# Fitting a nanobody to an acidic loop

How does a protein grip a surface rich in negative charge and short of regular structure? This site on a growth inhibitor from Halobacteria is mostly loop, with a short helical turn. Its aspartates are comfortable in water, and its glycines offer only backbone, so a binder must repay the cost of displacing that water.

Target sequence: MTPGRGTIVLADDPFKGDDASRPWLIIGTDETPFHGEQYIALTLSTKTWHDERVPIDGDDIIDGGLPKDSSILPWAVVSVEATRIDRELGTLDETLVDTVVRQLGSYVGLERR

Starting nanobody (VHH): QVQLQESGGGLVQPGGSLRLSCAASGFTFSNYAMSWVRQAPGEGREWVSGISGRRGRTDYADSVKGRFTIARDNVKNTLYLLMDSLKSDDTAVYYCAKRAMLTNKVRGDDFDSWGQGTQVTVSS

Computed backbone of the complex, before any changes:
Amino acid sequence: MTPGRGTIVLADDPFKGDDASRPWLIIGTDETPFHGEQYIALTLSTKTWHDERVPIDGDDIIDGGLPKDSSILPWAVVSVEATRIDRELGTLDETLVDTVVRQLGSYVGLERR
Amino acid sequence: QVQLQESGGGLVQPGGSLRLSCAASGFTFSNYAMSWVRQAPGEGREWVSGISGRRGRTDYADSVKGRFTIARDNVKNTLYLLMDSLKSDDTAVYYCAKRAMLTNKVRGDDFDSWGQGTQVTVSS
Repeated sequence: MTPGRGTIVLADDPFKGDDASRPWLIIGTDETPFHGEQYIALTLSTKTWHDERVPIDGDDIIDGGLPKDSSILPWAVVSVEATRIDRELGTLDETLVDTVVRQLGSYVGLERR
Repeated sequence: QVQLQESGGGLVQPGGSLRLSCAASGFTFSNYAMSWVRQAPGEGREWVSGISGRRGRTDYADSVKGRFTIARDNVKNTLYLLMDSLKSDDTAVYYCAKRAMLTNKVRGDDFDSWGQGTQVTVSS
């Protein structure tokens, strides 16, 4: 499988080893180096104490679903290896994906001109 | 802890109307699609109607389309079913049910929480 931008995948957490799968939001396009082998992704979390989190409601999910209340953490970027992806959970509305990518851009200084 | 509590059932004559309510607590109500499901005596559960979270898109079983209206109040955390033109076939216990998954799909069978139900009886 080759998950597209906006796909939520279940995959191993690269920082917690093979026994700790969690959902990740793919934000990278097919122009990303090593597309199909590595994916630029944002962390999803069930925790509610981060003010900058972007909550997901059911209407943001245009296909599939999530098993728990979740938020996107726009600062929490990882590279997800294709071999660690277990399955696709769903697809988010493109407008929400654009919103969180814009927030990430602000955090990495894209708009500091 | 998710809690769902239905009210508004009762005895009505054919052609009558009722409004059911379901008070919800213990979860972020506006995030989840909700449904009404009914069960007539001696029968399985039948999905009646569903409504998506914040956008409020609706769908209905063919047996009730045009007669029933589902609605939600995300400020008061309350789900409603307005039932018009009631028939004897509508006699059942009506349950408020929460979808387990965050999803924009109004139809589904992945319910993880149910109310105790409210009886609707349509008899002449």

All structures and outcomes here are computed rather than measured, and real binding may differ. Numbering runs sequentially along each chain, without an antibody scheme. Each candidate makes substitutions in the template, the best binder so far. The first template is the starting nanobody, which has no reliable predicted placement on the target.

## CDR2 and CDR1

Candidate 1. Claim: p.Gly56Arg/p.Arg57Asn is predicted to bind better than the template. Agree or disagree?

Result: Disagree; the prediction is about equal. The substitutions move a positive charge one place along CDR2, leaving net charge unchanged. Neither design docks convincingly, so there are no contacts to compare. The template stays.

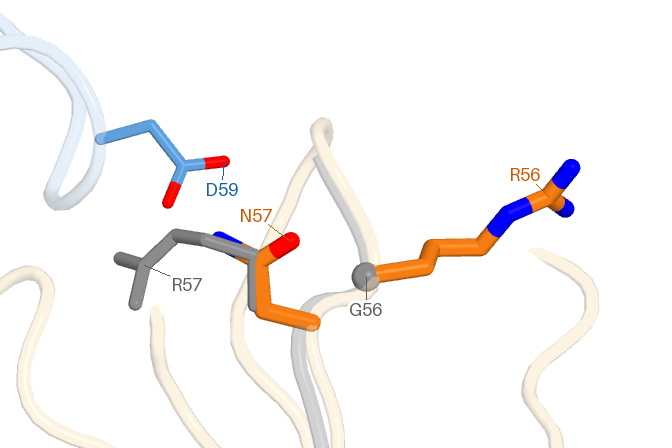
The p.Gly56Arg/p.Arg57Asn site with target Asp59, showing old side chains in gray, new ones in orange and target residues in blue. Each close-up shows one of several predicted models, with close polar atoms joined by dashes; a bond that most other predictions lack is treated as absent in the text.

Candidate 2. Would p.Gly53Tyr hurt how this binder sticks to the target?

Result: Yes, it is predicted to hurt. A bulky ring in place of glycine may crowd or stiffen CDR2, but placement is uncertain before and after, so contacts cannot settle the cause. The binder keeps Gly53.

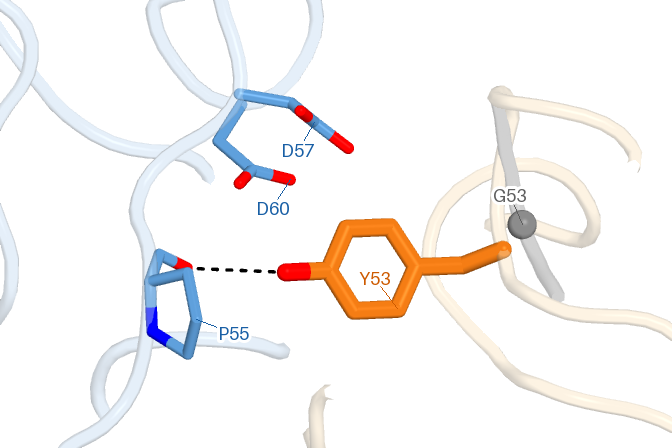
The p.Gly53Tyr site with target Pro55, Asp57 and Asp60, the old binder laid onto the new pose.

Candidate 3. Will p.Asn31Tyr/p.Tyr32Lys let the binder engage the target more strongly?

Result: Yes, stronger engagement is predicted, and a credible pose emerges. In CDR1, Tyr31 rests against target Asp57 and makes a backbone-to-backbone hydrogen bond with target Gly58, while Lys32 forms a salt bridge with target Asp69. A broad ring and a complementary charge both plausibly suit this acidic surface, but their contributions are not separated. This becomes the template.

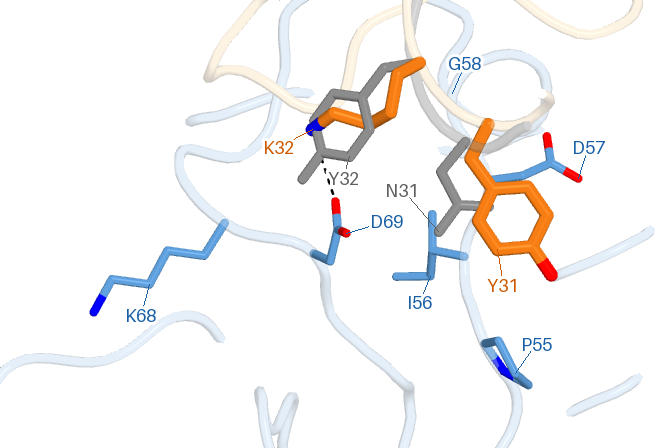
The p.Asn31Tyr/p.Tyr32Lys site with target Pro55 through Gly58, Lys68 and Asp69.

Candidate 4. Is binding better after p.Tyr31Asn/p.Ser52Lys, or not?

Result: Not; predicted binding is far worse, and the pose becomes unreliable. The binder gives up the ring lying on target Asp57, while its Ser52, which only grazes target Asp59, becomes a long lysine. Lost packing or crowding in CDR2 could be responsible. Neither substitution is kept.

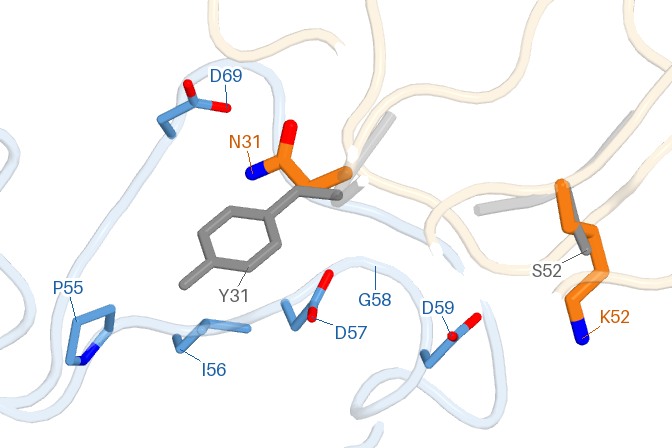
The p.Tyr31Asn/p.Ser52Lys sites with target Pro55 through Asp59 and Asp69.

## CDR3 and the CDR1 flank

Candidate 5. Relative to the template, would p.Leu102His/p.Lys105Tyr be expected to raise or lower binding?

Result: Lower it, most likely by a wide margin. In the template, CDR3's Leu102 nestles among target Ile56, Asp57, Gly58, Ile61 and Leu66, and pairs its backbone with that of Leu66. Binder Lys105 merely brushes target Asp63 and Gly64. The candidate has no dependable pose and is dropped. Polar histidine in a largely greasy patch seems the likelier cause, though it is not tested alone.

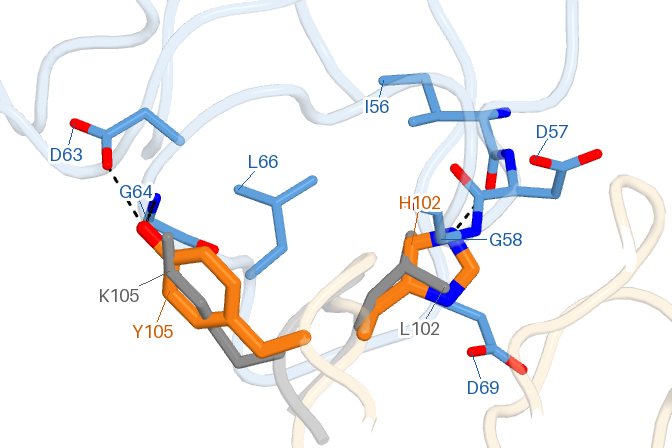
The p.Leu102His/p.Lys105Tyr sites with target Ile56 through Gly58, Asp63, Gly64, Leu66 and Asp69.

Candidate 6. Is it correct to say that p.Tyr31His outperforms the template in binding the target?

Result: No; predicted performance is on par. Binder His31 retains the packing on target Asp57 and the backbone bond with Gly58, and also reaches target Pro55. Meanwhile, binder Arg54 stops packing against target Asp59. Another flat ring apparently serves about as well, and the template keeps Tyr31.

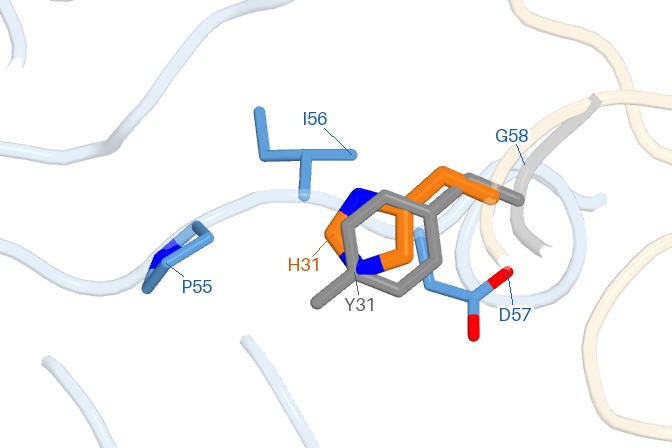
The p.Tyr31His site with target Pro55, Ile56, Asp57 and Gly58.

Candidate 7. Claim: p.Lys32Leu is predicted to bind better than the template. Agree or disagree?

Result: Disagree; it is predicted to bind worse. Leucine cannot reproduce lysine's salt bridge with target Asp69, and the binder's placement becomes doubtful. That carboxylate probably prefers a neighbour able to donate a hydrogen bond. The template is unchanged.

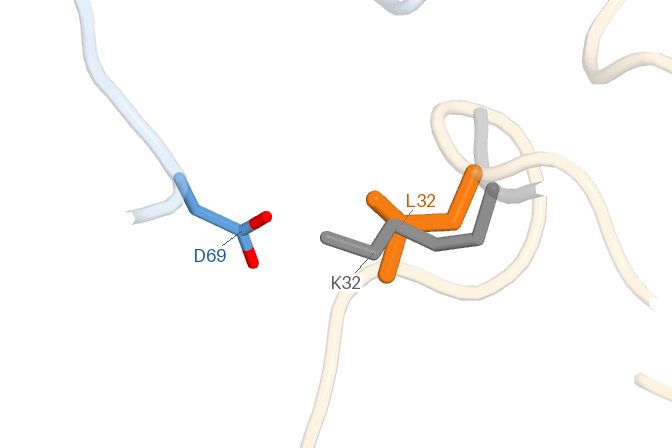
The p.Lys32Leu site with target Asp69.

Candidate 8. Would p.Ala100Val/p.Leu102His hurt how this binder sticks to the target?

Result: Yes, it is predicted to hurt badly, leaving no trustworthy pose. Binder Ala100 only skims target Pro67 in the template, whereas Leu102 occupies the hydrophobic patch. Another large loss involving His102 strengthens suspicion of that substitution, although branched valine could also disturb CDR3. Both are discarded.

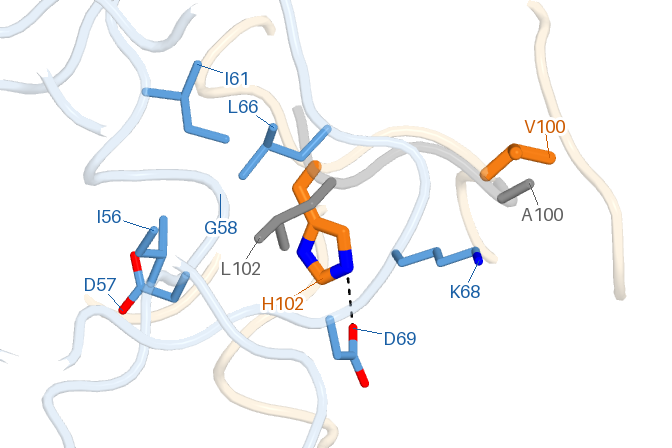
The p.Ala100Val/p.Leu102His sites with target Ile56 through Gly58, Ile61, Leu66, Lys68 and Asp69.

Candidate 9. Will p.Ser52Gly/p.Leu102Arg let the binder engage the target more strongly?

Result: No, far weaker engagement is predicted, with no clear docking position. Glycine removes a serine that lightly touches target Asp59, and arginine puts charge where leucine meets target Ile56, Ile61 and Leu66. Even an acidic target probably rejects positive charge at its nonpolar spots, though a looser CDR2 may contribute. The template stands.

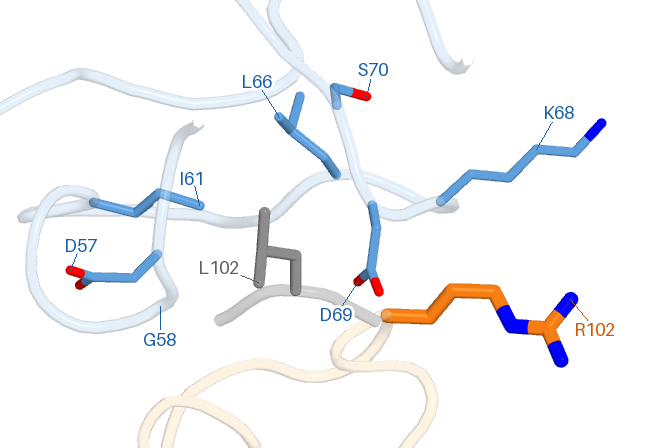
The p.Leu102Arg site, laid onto the earlier design's pose, with target Asp57, Gly58, Ile61, Leu66 and Lys68 through Ser70.

## The target's backbone from Gly58 to Pro67

Candidate 10. Is binding better after p.Asn104Gly, or not?

Result: Better, yes, and the predicted gain is large. Binder Asn104 has a backbone-to-backbone hydrogen bond with target Gly58 and uses its side chain to reach the backbone of target Ile61. Gly104 bonds to both directly through its own backbone. Glycine's small size and conformational freedom probably let the main chains fit more closely. Although binder Arg54 loses its packing against target Asp59, this becomes the template.

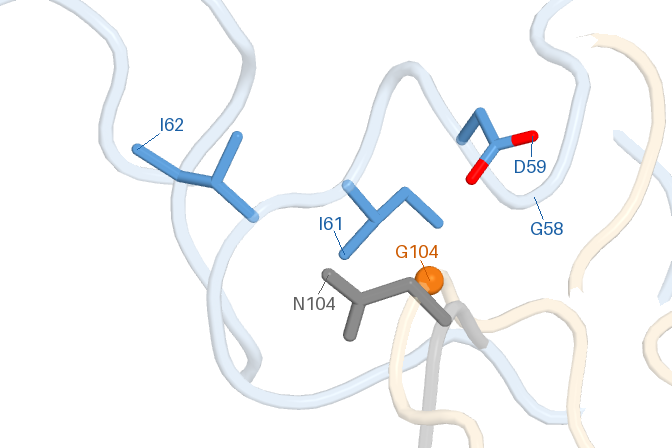
The p.Asn104Gly site with target Gly58, Asp59, Ile61 and Ile62.

Candidate 11. Relative to the template, would p.Arg55Lys/p.Met101Gly be expected to raise or lower binding?

Result: Lower it, most likely. Binder Lys55 preserves the backbone hydrogen bond and packing with target Asp59 but lacks arginine's salt bridge to target Asp93. Binder Met101 lies along target Gly65, Leu66 and Pro67; glycine scarcely reaches the last two.

Neighbouring contacts shift too. Binder Leu102 trades target Gly58 and Ile61 for Lys68 and Asp69, and binder Gly104 loses its bond to target Ile61. Methionine may therefore hold CDR3 in register, though the substitutions are not separated. Neither is kept.

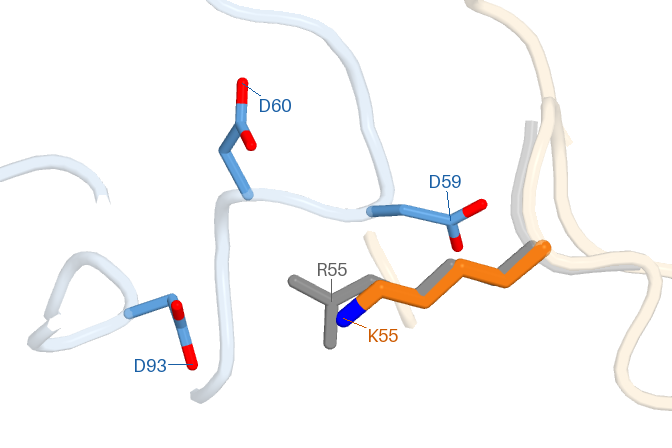
The p.Arg55Lys site with target Asp59, Asp60 and Asp93.

## Around target Asp69 and Asp57

Candidate 12. Is it correct to say that p.Lys32Tyr outperforms the template in binding the target?

Result: Yes; it is predicted to outperform the template, and replaces it. The salt bridge to target Asp69 gives way to a hydrogen bond plus packing, and binder Arg54 again rests against target Asp59. Tyrosine seems to combine the polar partner that leucine lacks with a broader surface than lysine offers. It is also the starting residue, which suggests that Tyr31 drives the gain in candidate 3, although the background has since changed.

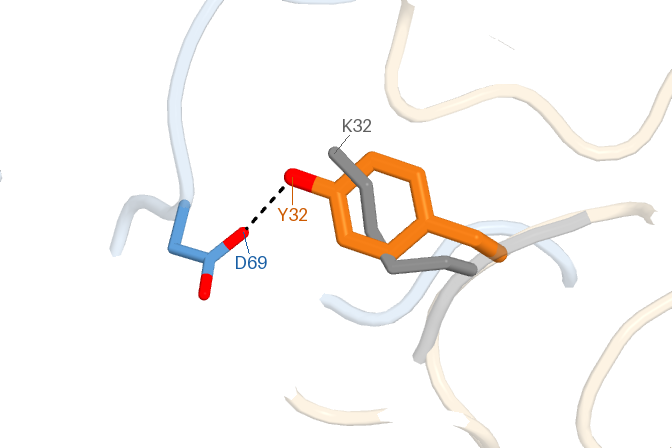
The p.Lys32Tyr site with target Asp69.

Candidate 13. Claim: p.Tyr31Ile is predicted to bind better than the template. Agree or disagree?

Result: Disagree; modelled binding is worse. In this template, Tyr31 lies against both Asp57 and Asp69 of the target. Isoleucine keeps the Asp57 contact and the backbone bond with target Gly58, but misses Asp69. Binder Thr28 gains a hydrogen bond to that aspartate, while binder Arg54 loses its packing on target Asp59. Given histidine's earlier tolerance, a flat ring probably fits better than a branched chain. Tyr31 stays.

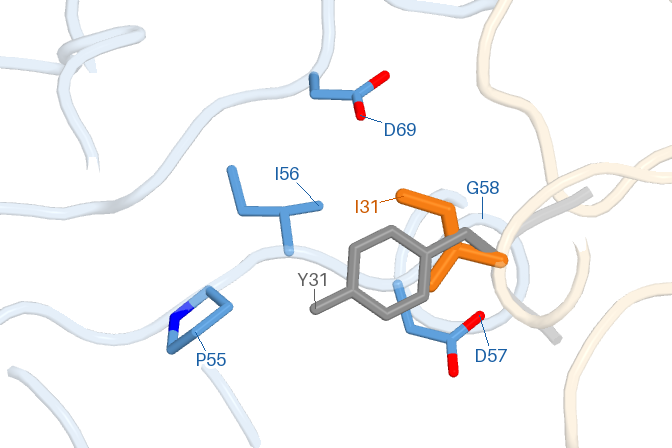
The p.Tyr31Ile site with target Pro55 through Gly58 and Asp69.

Candidate 14. Would p.Tyr31Glu/p.Arg54Lys hurt how this binder sticks to the target?

Result: Yes, it is predicted to hurt severely, and no convincing pose remains. Glutamate replaces the ring with negative charge beside target Asp57 and Asp69. The template's Arg54 forms salt bridges with target Asp57 and Asp60, packs against Asp57 and Asp59, and hydrogen-bonds through its backbone to Asp59. Lysine keeps the charge but lacks arginine's broad, forked tip. Repulsion, lost bridging or both could explain the drop, and the pair is rejected.

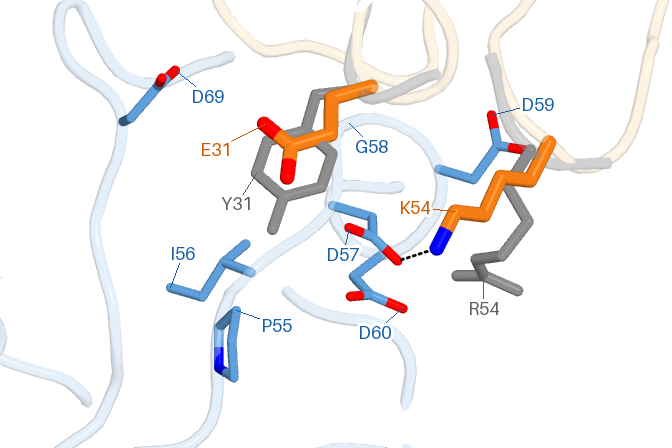
The p.Tyr31Glu/p.Arg54Lys sites with target Pro55 through Asp60 and Asp69.

## Around target Gly64 and Asp93

Candidate 15. Will p.Thr103Ile let the binder engage the target more strongly?

Result: No, less strongly, by prediction. Binder Thr103 hydrogen-bonds to the backbone of target Gly64. Isoleucine, lacking a hydroxyl, makes only glancing contact with target Gly58, Gly64 and Gly65. Binder Leu102 also loses its packing on target Ile56 and Asp57, and binder Arg55 its salt bridge with target Asp93. The hydroxyl probably helps seat CDR3, and Thr103 is retained.

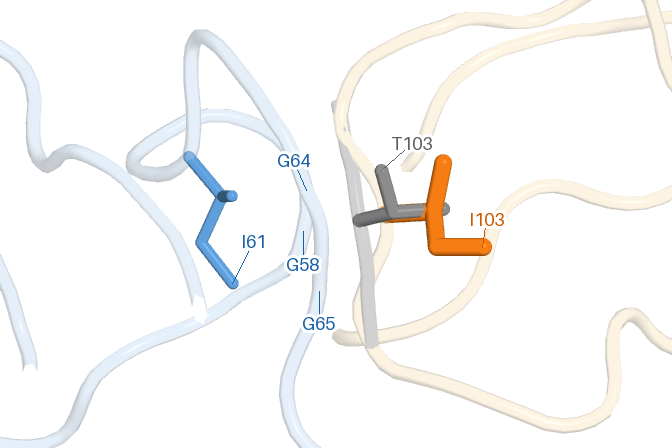
The p.Thr103Ile site with target Gly58, Ile61, Gly64 and Gly65.

Candidate 16. Is binding better after p.Arg55His, or not?

Result: Not better; predicted binding is essentially unchanged. Binder His55 maintains the backbone hydrogen bond and packing with target Asp59 while giving up the salt bridge to target Asp93. That bridge appears dispensable, which points toward the missing methionine as the trouble in candidate 11. The template keeps Arg55.

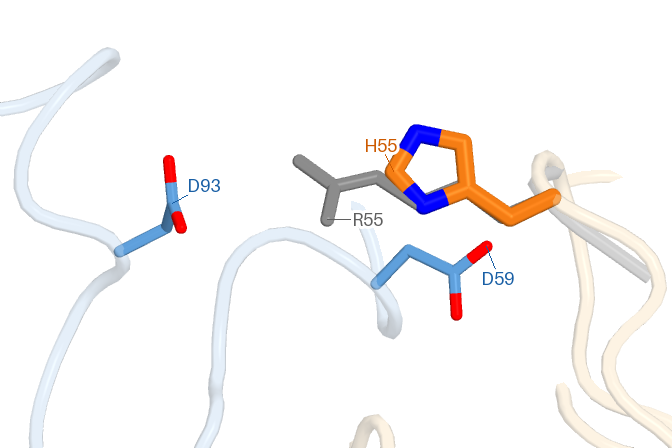
The p.Arg55His site with target Asp59 and Asp93.

## The whole interface

The best design is candidate 12: QVQLQESGGGLVQPGGSLRLSCAASGFTFSYYAMSWVRQAPGEGREWVSGISGRRGRTDYADSVKGRFTIARDNVKNTLYLLMDSLKSDDTAVYYCAKRAMLTGKVRGDDFDSWGQGTQVTVSS

Because position 32 returns to tyrosine, it differs from the start only by p.Asn31Tyr/p.Asn104Gly. Its predicted binding is far better, with moderate confidence in the modelled interface.

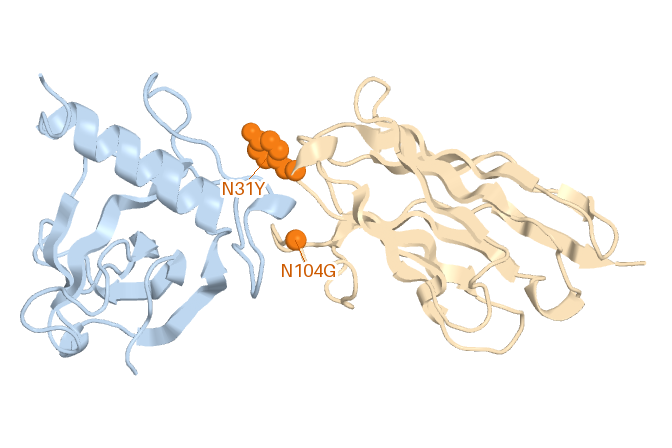
The final complex, with the target pale blue, the binder pale orange and side chains that differ from the start as orange spheres.

In CDR3, the predictions favor hydrophobic packing alongside backbone hydrogen bonds. Leu102 sits against target Ile56, Ile61 and Leu66, and the long Met101 covers target Gly65 through Pro67. Thr103 offers a hydroxyl to target Gly64, and tiny Gly104 pairs with the backbone of target Gly58 and Ile61.

In CDR1, they favor a flat ring at position 31 and a residue that both packs and donates a hydrogen bond at 32. CDR2 surrounds target Asp59 with Ser52, the backbone of Gly53 through Arg55, and the charge of Arg57. Binder Arg54 pairs with target Asp57 and Asp60, and binder Lys105 with target Asp63, although neither is tested alone.

The predictions argue against bulk at binder position 53 and purely aliphatic side chains at 31, 32 or 103. Paired substitutions also caution against polar or charged residues at 102, glycine at 101 and negative charge at 31. For all its acidity, this target appears to reward close fit and backbone pairing more than added positive charge.